The site considered here poses a mixed chemical problem: a helical surface carries a leucine, a phenylalanine and small alanine and glycine residues among charged side chains. A binder must cover the nonpolar patch without stranding the charges beside it. The target is a DUF4333 domain-containing protein from Micrococcaceae, possibly a single domain of it, and the binder is a nanobody. All structures and binding effects are computed, and none is measured.

Target sequence: MQAPITSTILAVAIAAAGGSYVLEDGINKAHLHNLTADVENCRLELTADFGFTGGHRTQAQASAEVAACKVSSGTLLTVRVAPGGYDYSITGTSVDLPGYTATMDTAAGGGIVIAPPAA

Starting nanobody: QVQLQESGGGLVQAGGSLRLTCALSERLTSNSYPGWFRQPPGKEREFVASLSSSGSRAHYTDSVKGRFTISRDNAENTLYLQMNSLKTEDTAVYYCAALRVLSGPGDDYEFYWGQGTQVTVSS

The predicted pose of the binder on its target:
């Protein structure tokens, strides 16, 4: 299990959400860390699975693999496979972070992007 | 750098069983994934089976599901492939592999390969 991703993910979240948001928005930093870790850990498993099979998956195969990923309580992960079957994105949500999403997209370089609730 | 060495190959009649063993020179890291490939005569190397990092999930190519079982023993740094109900089309050189997921942008990985062990299934 990978634990030490807080600094990298916080930097991405700060760029996406701006500055010192964690003090005023009611965001539980532990829940955000768990959500981003859940997405990252599942990405590692899918990277290996895609690597063993030549980098190609159907949507059904990818969905089954994501459903098998171990995640924190309250986390839901979904996956979308791009046309051609080589690129994919994983999106995570958590009951503890209403309206937030954490998304990893291989076509966009694979970093995790945090999106706050829509206004 | 991990080194992999297969053993347990040989000649077996169709319907028989064989257990392949892969000795790893060191314990796999959490971002390394063990697996098996095979290369049938005149064909490209193809995926057979792989394990998740914890070893709790296994993936198989369709043609071996229900007949082959991948497992590992972390205390002995050993990977196994139990092959049951063997068919002549299972004849191939079998390779132990480790896939290491690389850090950084993208979806990068690299393979480490064993030398291969011959499995021949006669009718």
């Amino acid at each position: 299990m990978q634990a030490p991703i807080t600094s990298t993910i916080l930097a991405v979240a700060i760029a996406a959400a701006g500055g010192s948001y964690v003090l005023e928005d009611g965001i539980n930093k532990a829940h955000l860390h768990n959500l981003t870790a859940d997405v990252e850990n599942c990405r590692l498993e899918l990277t290996a699975d895609f690597g063993f099979t030549g980098g190609h998956r159907t949507q059904a195969q990818a969905s089954a693999e994501v459903a098998a990923c171990k995640v924190s309580s309250g986390t839901l992960l979904t996956v979308r496979v791009a046309p051609g079957g080589y690129d994919y994105s994983i999106t995570g949500t958590s009951v503890d972070l209403p309206g937030y999403t954490a998304t990893m997209d291989t076509a966009a370089g694979g970093g995790i992007v945090i999106a706050p609730p829509a206004a | 750098q991990v080194q992999l060495q297969e053993s347990g190959g040989g000649l077996v009649q169709a319907g028989g069983s064989l257990r392949l063993t892969c000795a790893l020179s060191e314990r796999l890291t959490s971002n390394s994934y063990p697996g098996w490939f095979r290369q049938p005569p005149g064909k490209e190397r193809e995926f057979v089976a792989s394990l998740s990092s914890s070893g709790s999930r296994a993936h198989y190519t369709d043609s071996v599901k229900g007949r082959f079982t991948i497992s590992r023993d972390n205390a002995e740094n050993t990977l196994y492939l139990q092959m049951n109900s063997l068919k002549t089309e299972d004849t191939a050189v079998y390779y132990c592999a480790a896939l290491r997921v690389l850090s950084g942008p993208g979806d990068d990985y690299e393979f480490y390969w064993g030398q291969g062990t011959q499995v021949t299934v006669s009718s």

Numbering is sequential along each chain rather than by an antibody scheme, and residues belong to the binder unless assigned to the target. Each step is compared with the template, the best design up to that point. In the starting model, Y33, F37, F47, S50, L99 and F111 surround target F52, CDR2 meets target E45 and D49, and CDR3 extends along the helix to target R43.

Step 1 checks S32N+D107S+Y109L in silico, and it looks like a large binding downgrade. S32 in CDR1 has no stable contact, but in CDR3, D107 hydrogen-bonds to target T47 and Y109 rests against target G51. The variant cannot be placed reliably, so its contacts are unknown and no single substitution can be blamed.

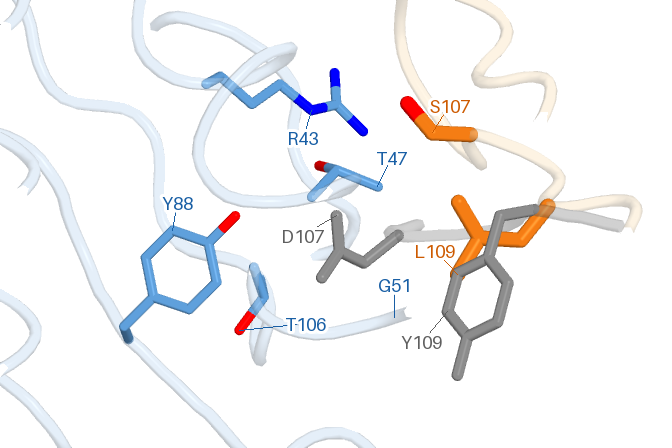
D107S+Y109L overlaid on the template pose near target T47 and G51, with old side chains gray, new ones orange and target residues blue. Only one of the repeated predictions is pictured each time, with dashes for its possible hydrogen bonds; the text follows the consensus of the predictions, so the two can differ.

When G104D+G106V is introduced in step 2, predicted binding is greatly weakened, and no dependable pose emerges. G104 only grazes target R43, while the G106 backbone hydrogen-bonds to target R43 and G109. Larger residues may crowd this stretch of CDR3 or forbid a conformation open to glycine.

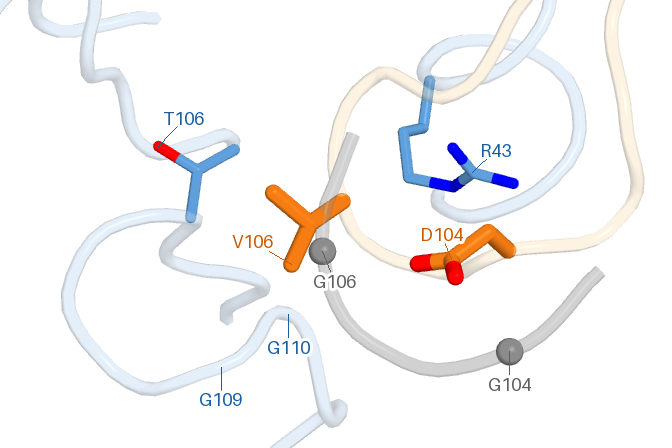
G104D+G106V near target R43, T106 and G109.

Step 3, R57Y+L99I, gives essentially no change in predicted binding. In CDR2, Y57 keeps the arginine's contact with target A68 and adds target E65. In CDR3, I99 covers target A48, G51 and F52 as leucine does. Nearby, S56 gains a hydrogen bond to the target A68 backbone, and Y33 trades target F52 for L44. The changes may offset one another, and the template stays.

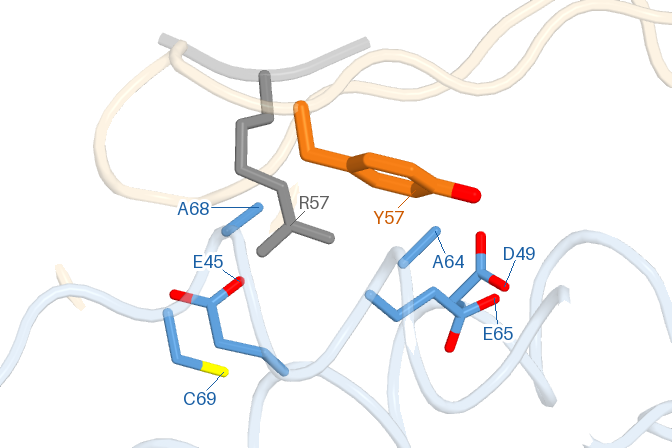
R57Y near target E65 and A68.

The net prediction for S53Y+L99T, step 4, is much poorer binding, with the pose unresolved. S53 in CDR2 hydrogen-bonds to target E45, a role that a bulky tyrosine may not fit. Threonine, smaller and more polar than leucine or isoleucine, plausibly covers target A48, G51 and F52 less well.

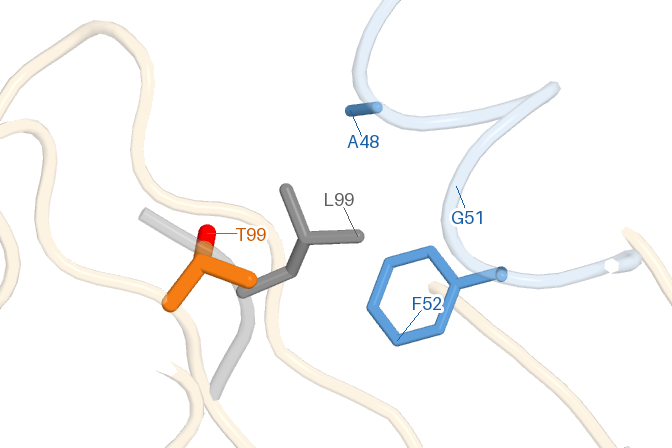
L99T overlaid on the template pose beside target A48, G51 and F52.

For modelled binding, R57S+D107S+Y109L in step 5 is strongly detrimental. R57 touches target A68 in the template, but the variant has no trustworthy placement. The result shared with step 1 casts suspicion on D107S+Y109L without separating the two.

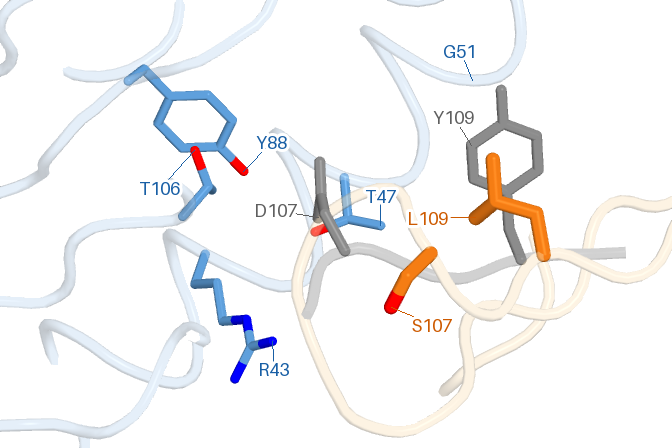
D107S+Y109L overlaid on the template pose near target R43, T47 and G51.

Checked computationally in step 6, Y33L+D108S looks like a major downgrade and yields no credible complex. D108 only brushes target T47, whereas the Y33 ring in CDR1 spans target E45, A48 and F52. Losing that broad surface is the likelier cause.

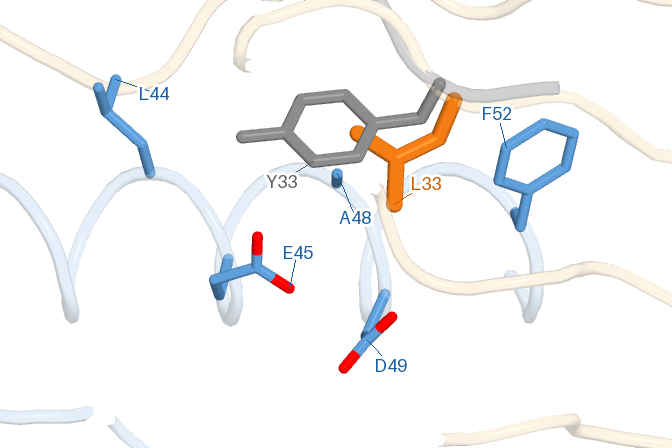
Y33L beside target E45, A48 and F52.

With R57N+Y109N introduced in step 7, predicted binding is sharply weakened and the pose becomes uncertain. The substitutions replace side chains that touch target A68 and G51. Glycine leaves the helix backbone exposed, and a short amide probably covers it less well than a flat ring.

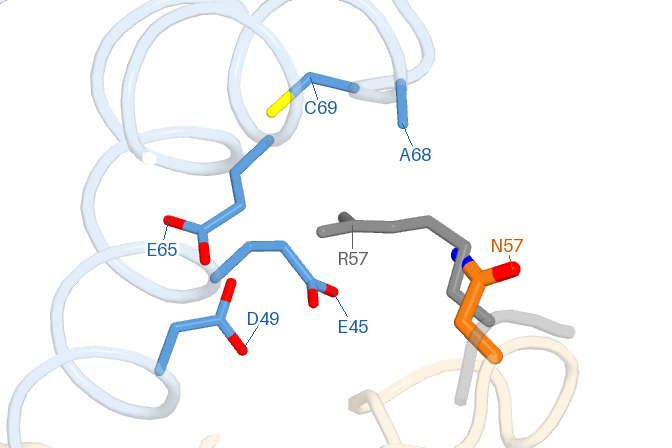
R57N near target E65 and A68.

Step 8, F111S alone, gives a far worse predicted binder with no settled pose. F111 in CDR3 lies across target G51 and F52. Serine offers little nonpolar surface, so the ring appears necessary for this contact, for the loop's shape, or for both.

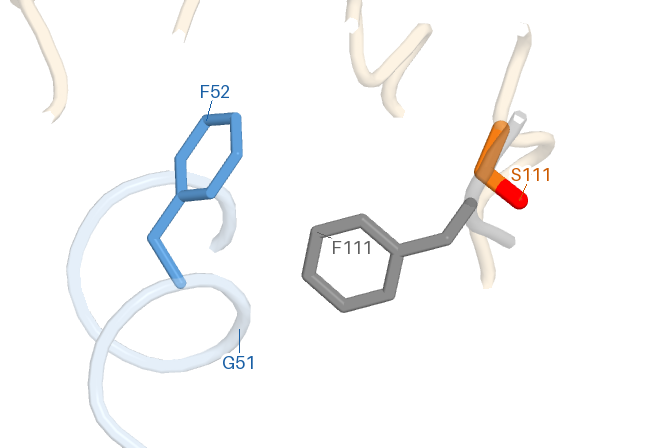
F111S beside target G51 and F52.

The computed result for Y33I+G35L+G104P, step 9, is much poorer binding, again without a reliable placement. Position 33 loses its ring, leucine adds bulk in CDR1 where G35 skims target F52, and proline constrains CDR3 near target R43. Any of these could be responsible.

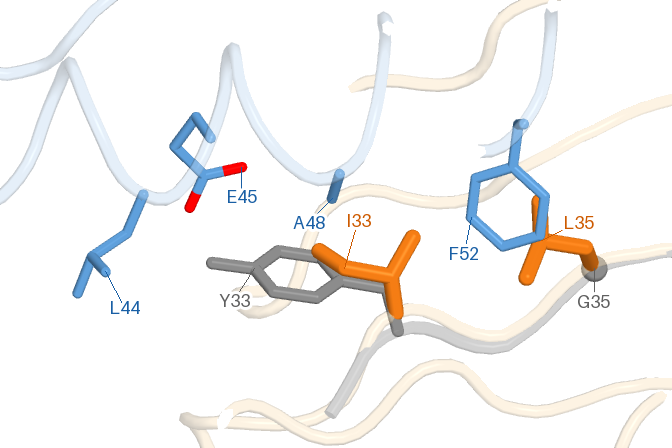
Y33I+G35L overlaid on the template pose near target E45, A48 and F52.

For predicted binding, H59N in step 10 is strongly beneficial. In CDR2, H59 hydrogen-bonds to target D49 but merely touches target E65, whereas N59 hydrogen-bonds to both. The compact amide seems better placed to donate to these carboxylates. The gain comes despite R57 losing target A68 and V101 losing target A48, and this variant becomes the template.

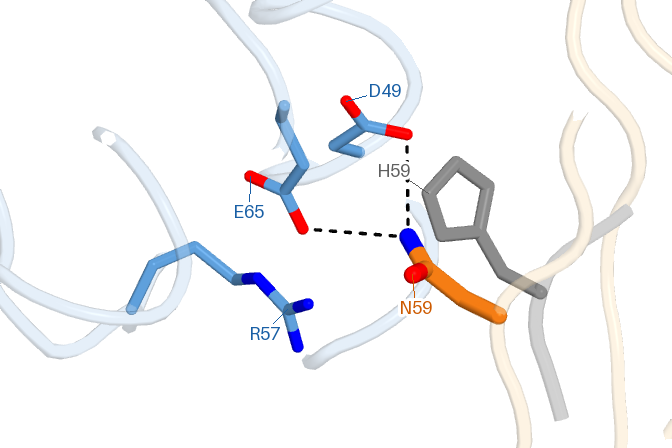
H59N with target D49, R57 and E65.

Step 11 tests P34F+V101F in silico, and it looks like a severe downgrade with no convincing pose. P34 in CDR1 lies at the edge of target F52, and V101 in CDR3 fits against target L44 and T47. The new rings may be too large, and losing proline may also reshape CDR1.

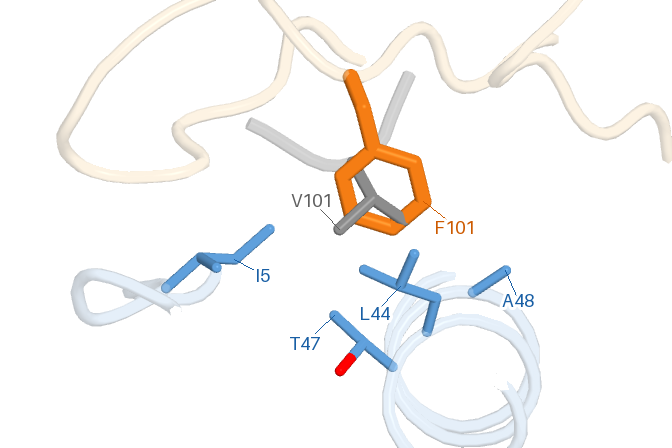
V101F beside target L44, T47 and A48.

When D107L enters the template in step 12, predicted binding is left essentially unchanged. D107 here forms a salt bridge with target R43 and hydrogen bonds to target T47 and Y88, while L107 simply leans on target T106. The polar network may barely repay the cost of stripping water from a carboxylate. The substitution is not retained.

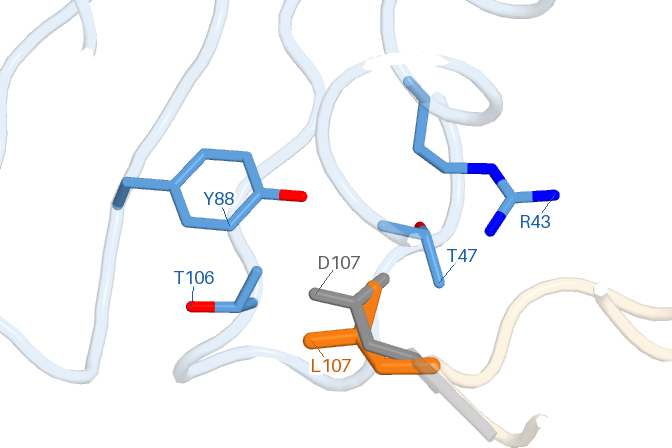
D107L among target R43, T47, Y88 and T106.

Step 13, T29S+N59H+Y109L, gives a much worse predicted binder that cannot be positioned with confidence. T29 in CDR1 has no persistent contact. N59H undoes the substitution that bridges target D49 and E65, and Y109L again removes the ring over target G51, so both are plausible contributors.

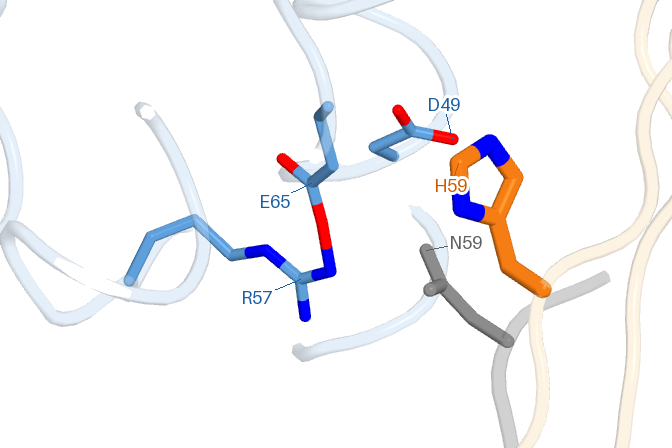
N59H with target D49, R57 and E65.

The overall prediction for Y33F+D107A, step 14, is improved binding. F33 gives up the tyrosine's hydrogen bond to the target L44 backbone, but contacts that residue directly and still covers target E45, A48 and F52. A107 abandons the aspartate's polar network and only grazes target T47, Y88 and T106. Those bonds appear dispensable, although neither substitution can be credited alone. Both pass into the template.

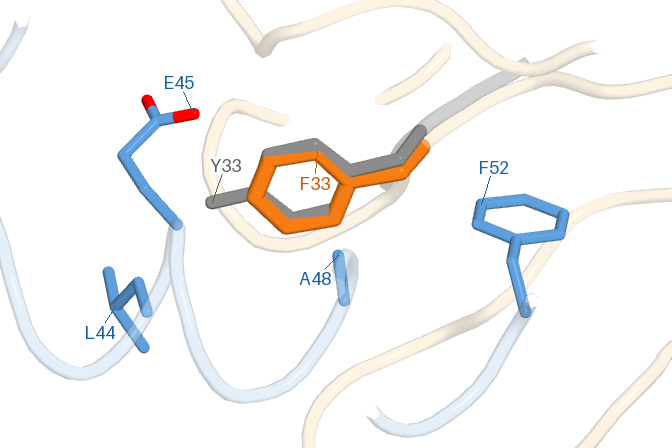
Y33F beside target L44, E45, A48 and F52.

For computed binding, S32Q+A107L+Y109F in step 15 is beneficial. Q32, like serine, makes no lasting contact, and F109 keeps target G51 while losing target T47. L107 now nestles among target T47, F50, G55 and Y88, a site it does not occupy in step 12.

The surrounding contacts also shift. N31 reaches target L44, V101 regains target A48, and the L102 backbone hydrogen-bonds to target R43. G106 loses its bonds to target R43 and G109, and N59 its bond to target E65. Better nonpolar burial may explain the gain, but no substitution is isolated. All three join the template.

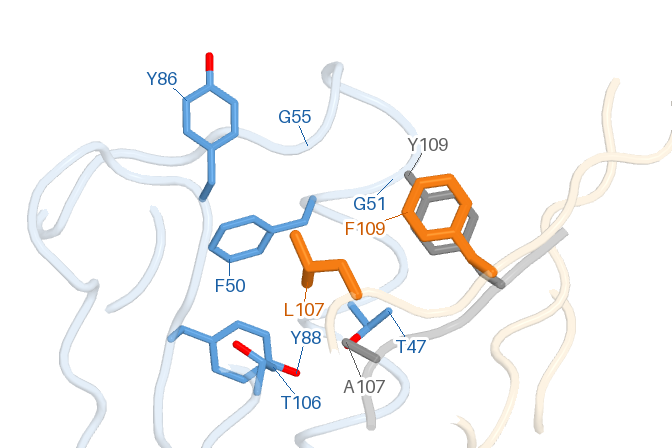
A107L+Y109F near target T47, F50, G51 and Y88, with the previous binder overlaid on the new pose.

Evaluated in silico in step 16, N31V+S50T+F111V looks like a large downgrade, leaving the pose undetermined. N31 touches target L44, and S50 in CDR2 sits against target F52, where an extra methyl may crowd. Removing the F111 ring from target G51 and F52 could suffice, given step 8.

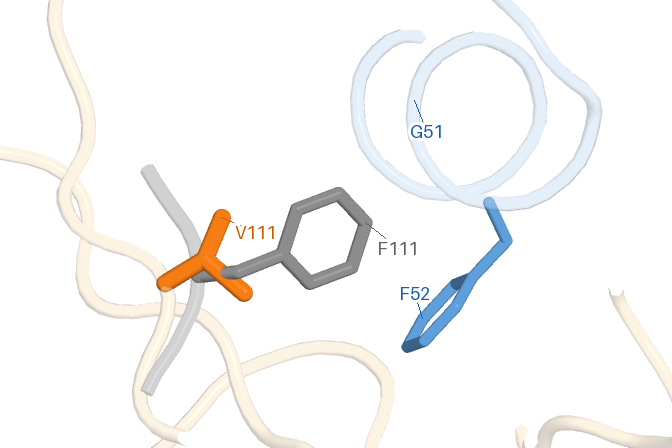
F111V overlaid on the template pose beside target G51 and F52.

When F33A+P34Y+L102D is introduced in step 17, predicted binding is greatly weakened, and no reliable complex forms in the model. Alanine cannot match the reach of F33 across target L44, E45, A48 and F52, and tyrosine adds bulk next door. L102 binds target R43 through its backbone, so an acidic side chain need not help.

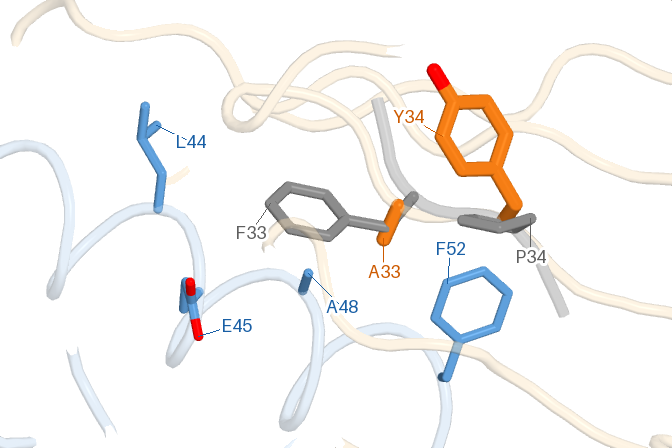
F33A+P34Y near target L44, E45, A48 and F52.

The best design overall comes from step 15 and carries S32Q+Y33F+H59N+D107L+Y109F. It is predicted to bind far better than the start, with a confidently modelled interface.

Final nanobody: QVQLQESGGGLVQAGGSLRLTCALSERLTSNQFPGWFRQPPGKEREFVASLSSSGSRANYTDSVKGRFTISRDNAENTLYLQMNSLKTEDTAVYYCAALRVLSGPGLDFEFYWGQGTQVTVSS

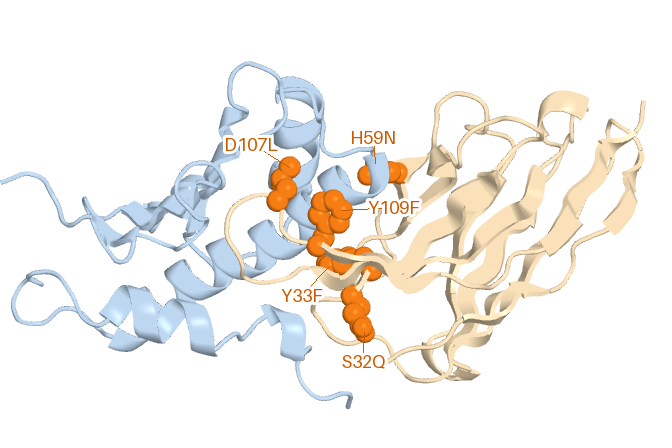
The final complex, with the target pale blue, the binder pale orange and side chains that differ from the start as orange spheres.

The predictions favor broad nonpolar coverage of target L44, A48, G51 and F52. Aromatic rings at 33, 109 and 111 supply it, together with framework F37 and F47 and aliphatic residues at 99 and 101. Only the ring at 111 is tested alone, and phenylalanine serves at 33 and 109 in the best design. Position 107 needs no charge, and leucine there can reach target F50 and Y88 in a suitable background.

At the acidic edge, the models favor compact hydrogen-bond donors: S53 for target E45 and, most clearly, N59 for target D49. R57 forms salt bridges with both in the final model, although tyrosine is tolerated there in one combination. The predictions argue against replacing the rings with smaller side chains. More tentatively, since these substitutions occur only in groups, they disfavor polarity at 99, added bulk at 34, 35, 53 and 101, and loss of the glycines at 104 and 106.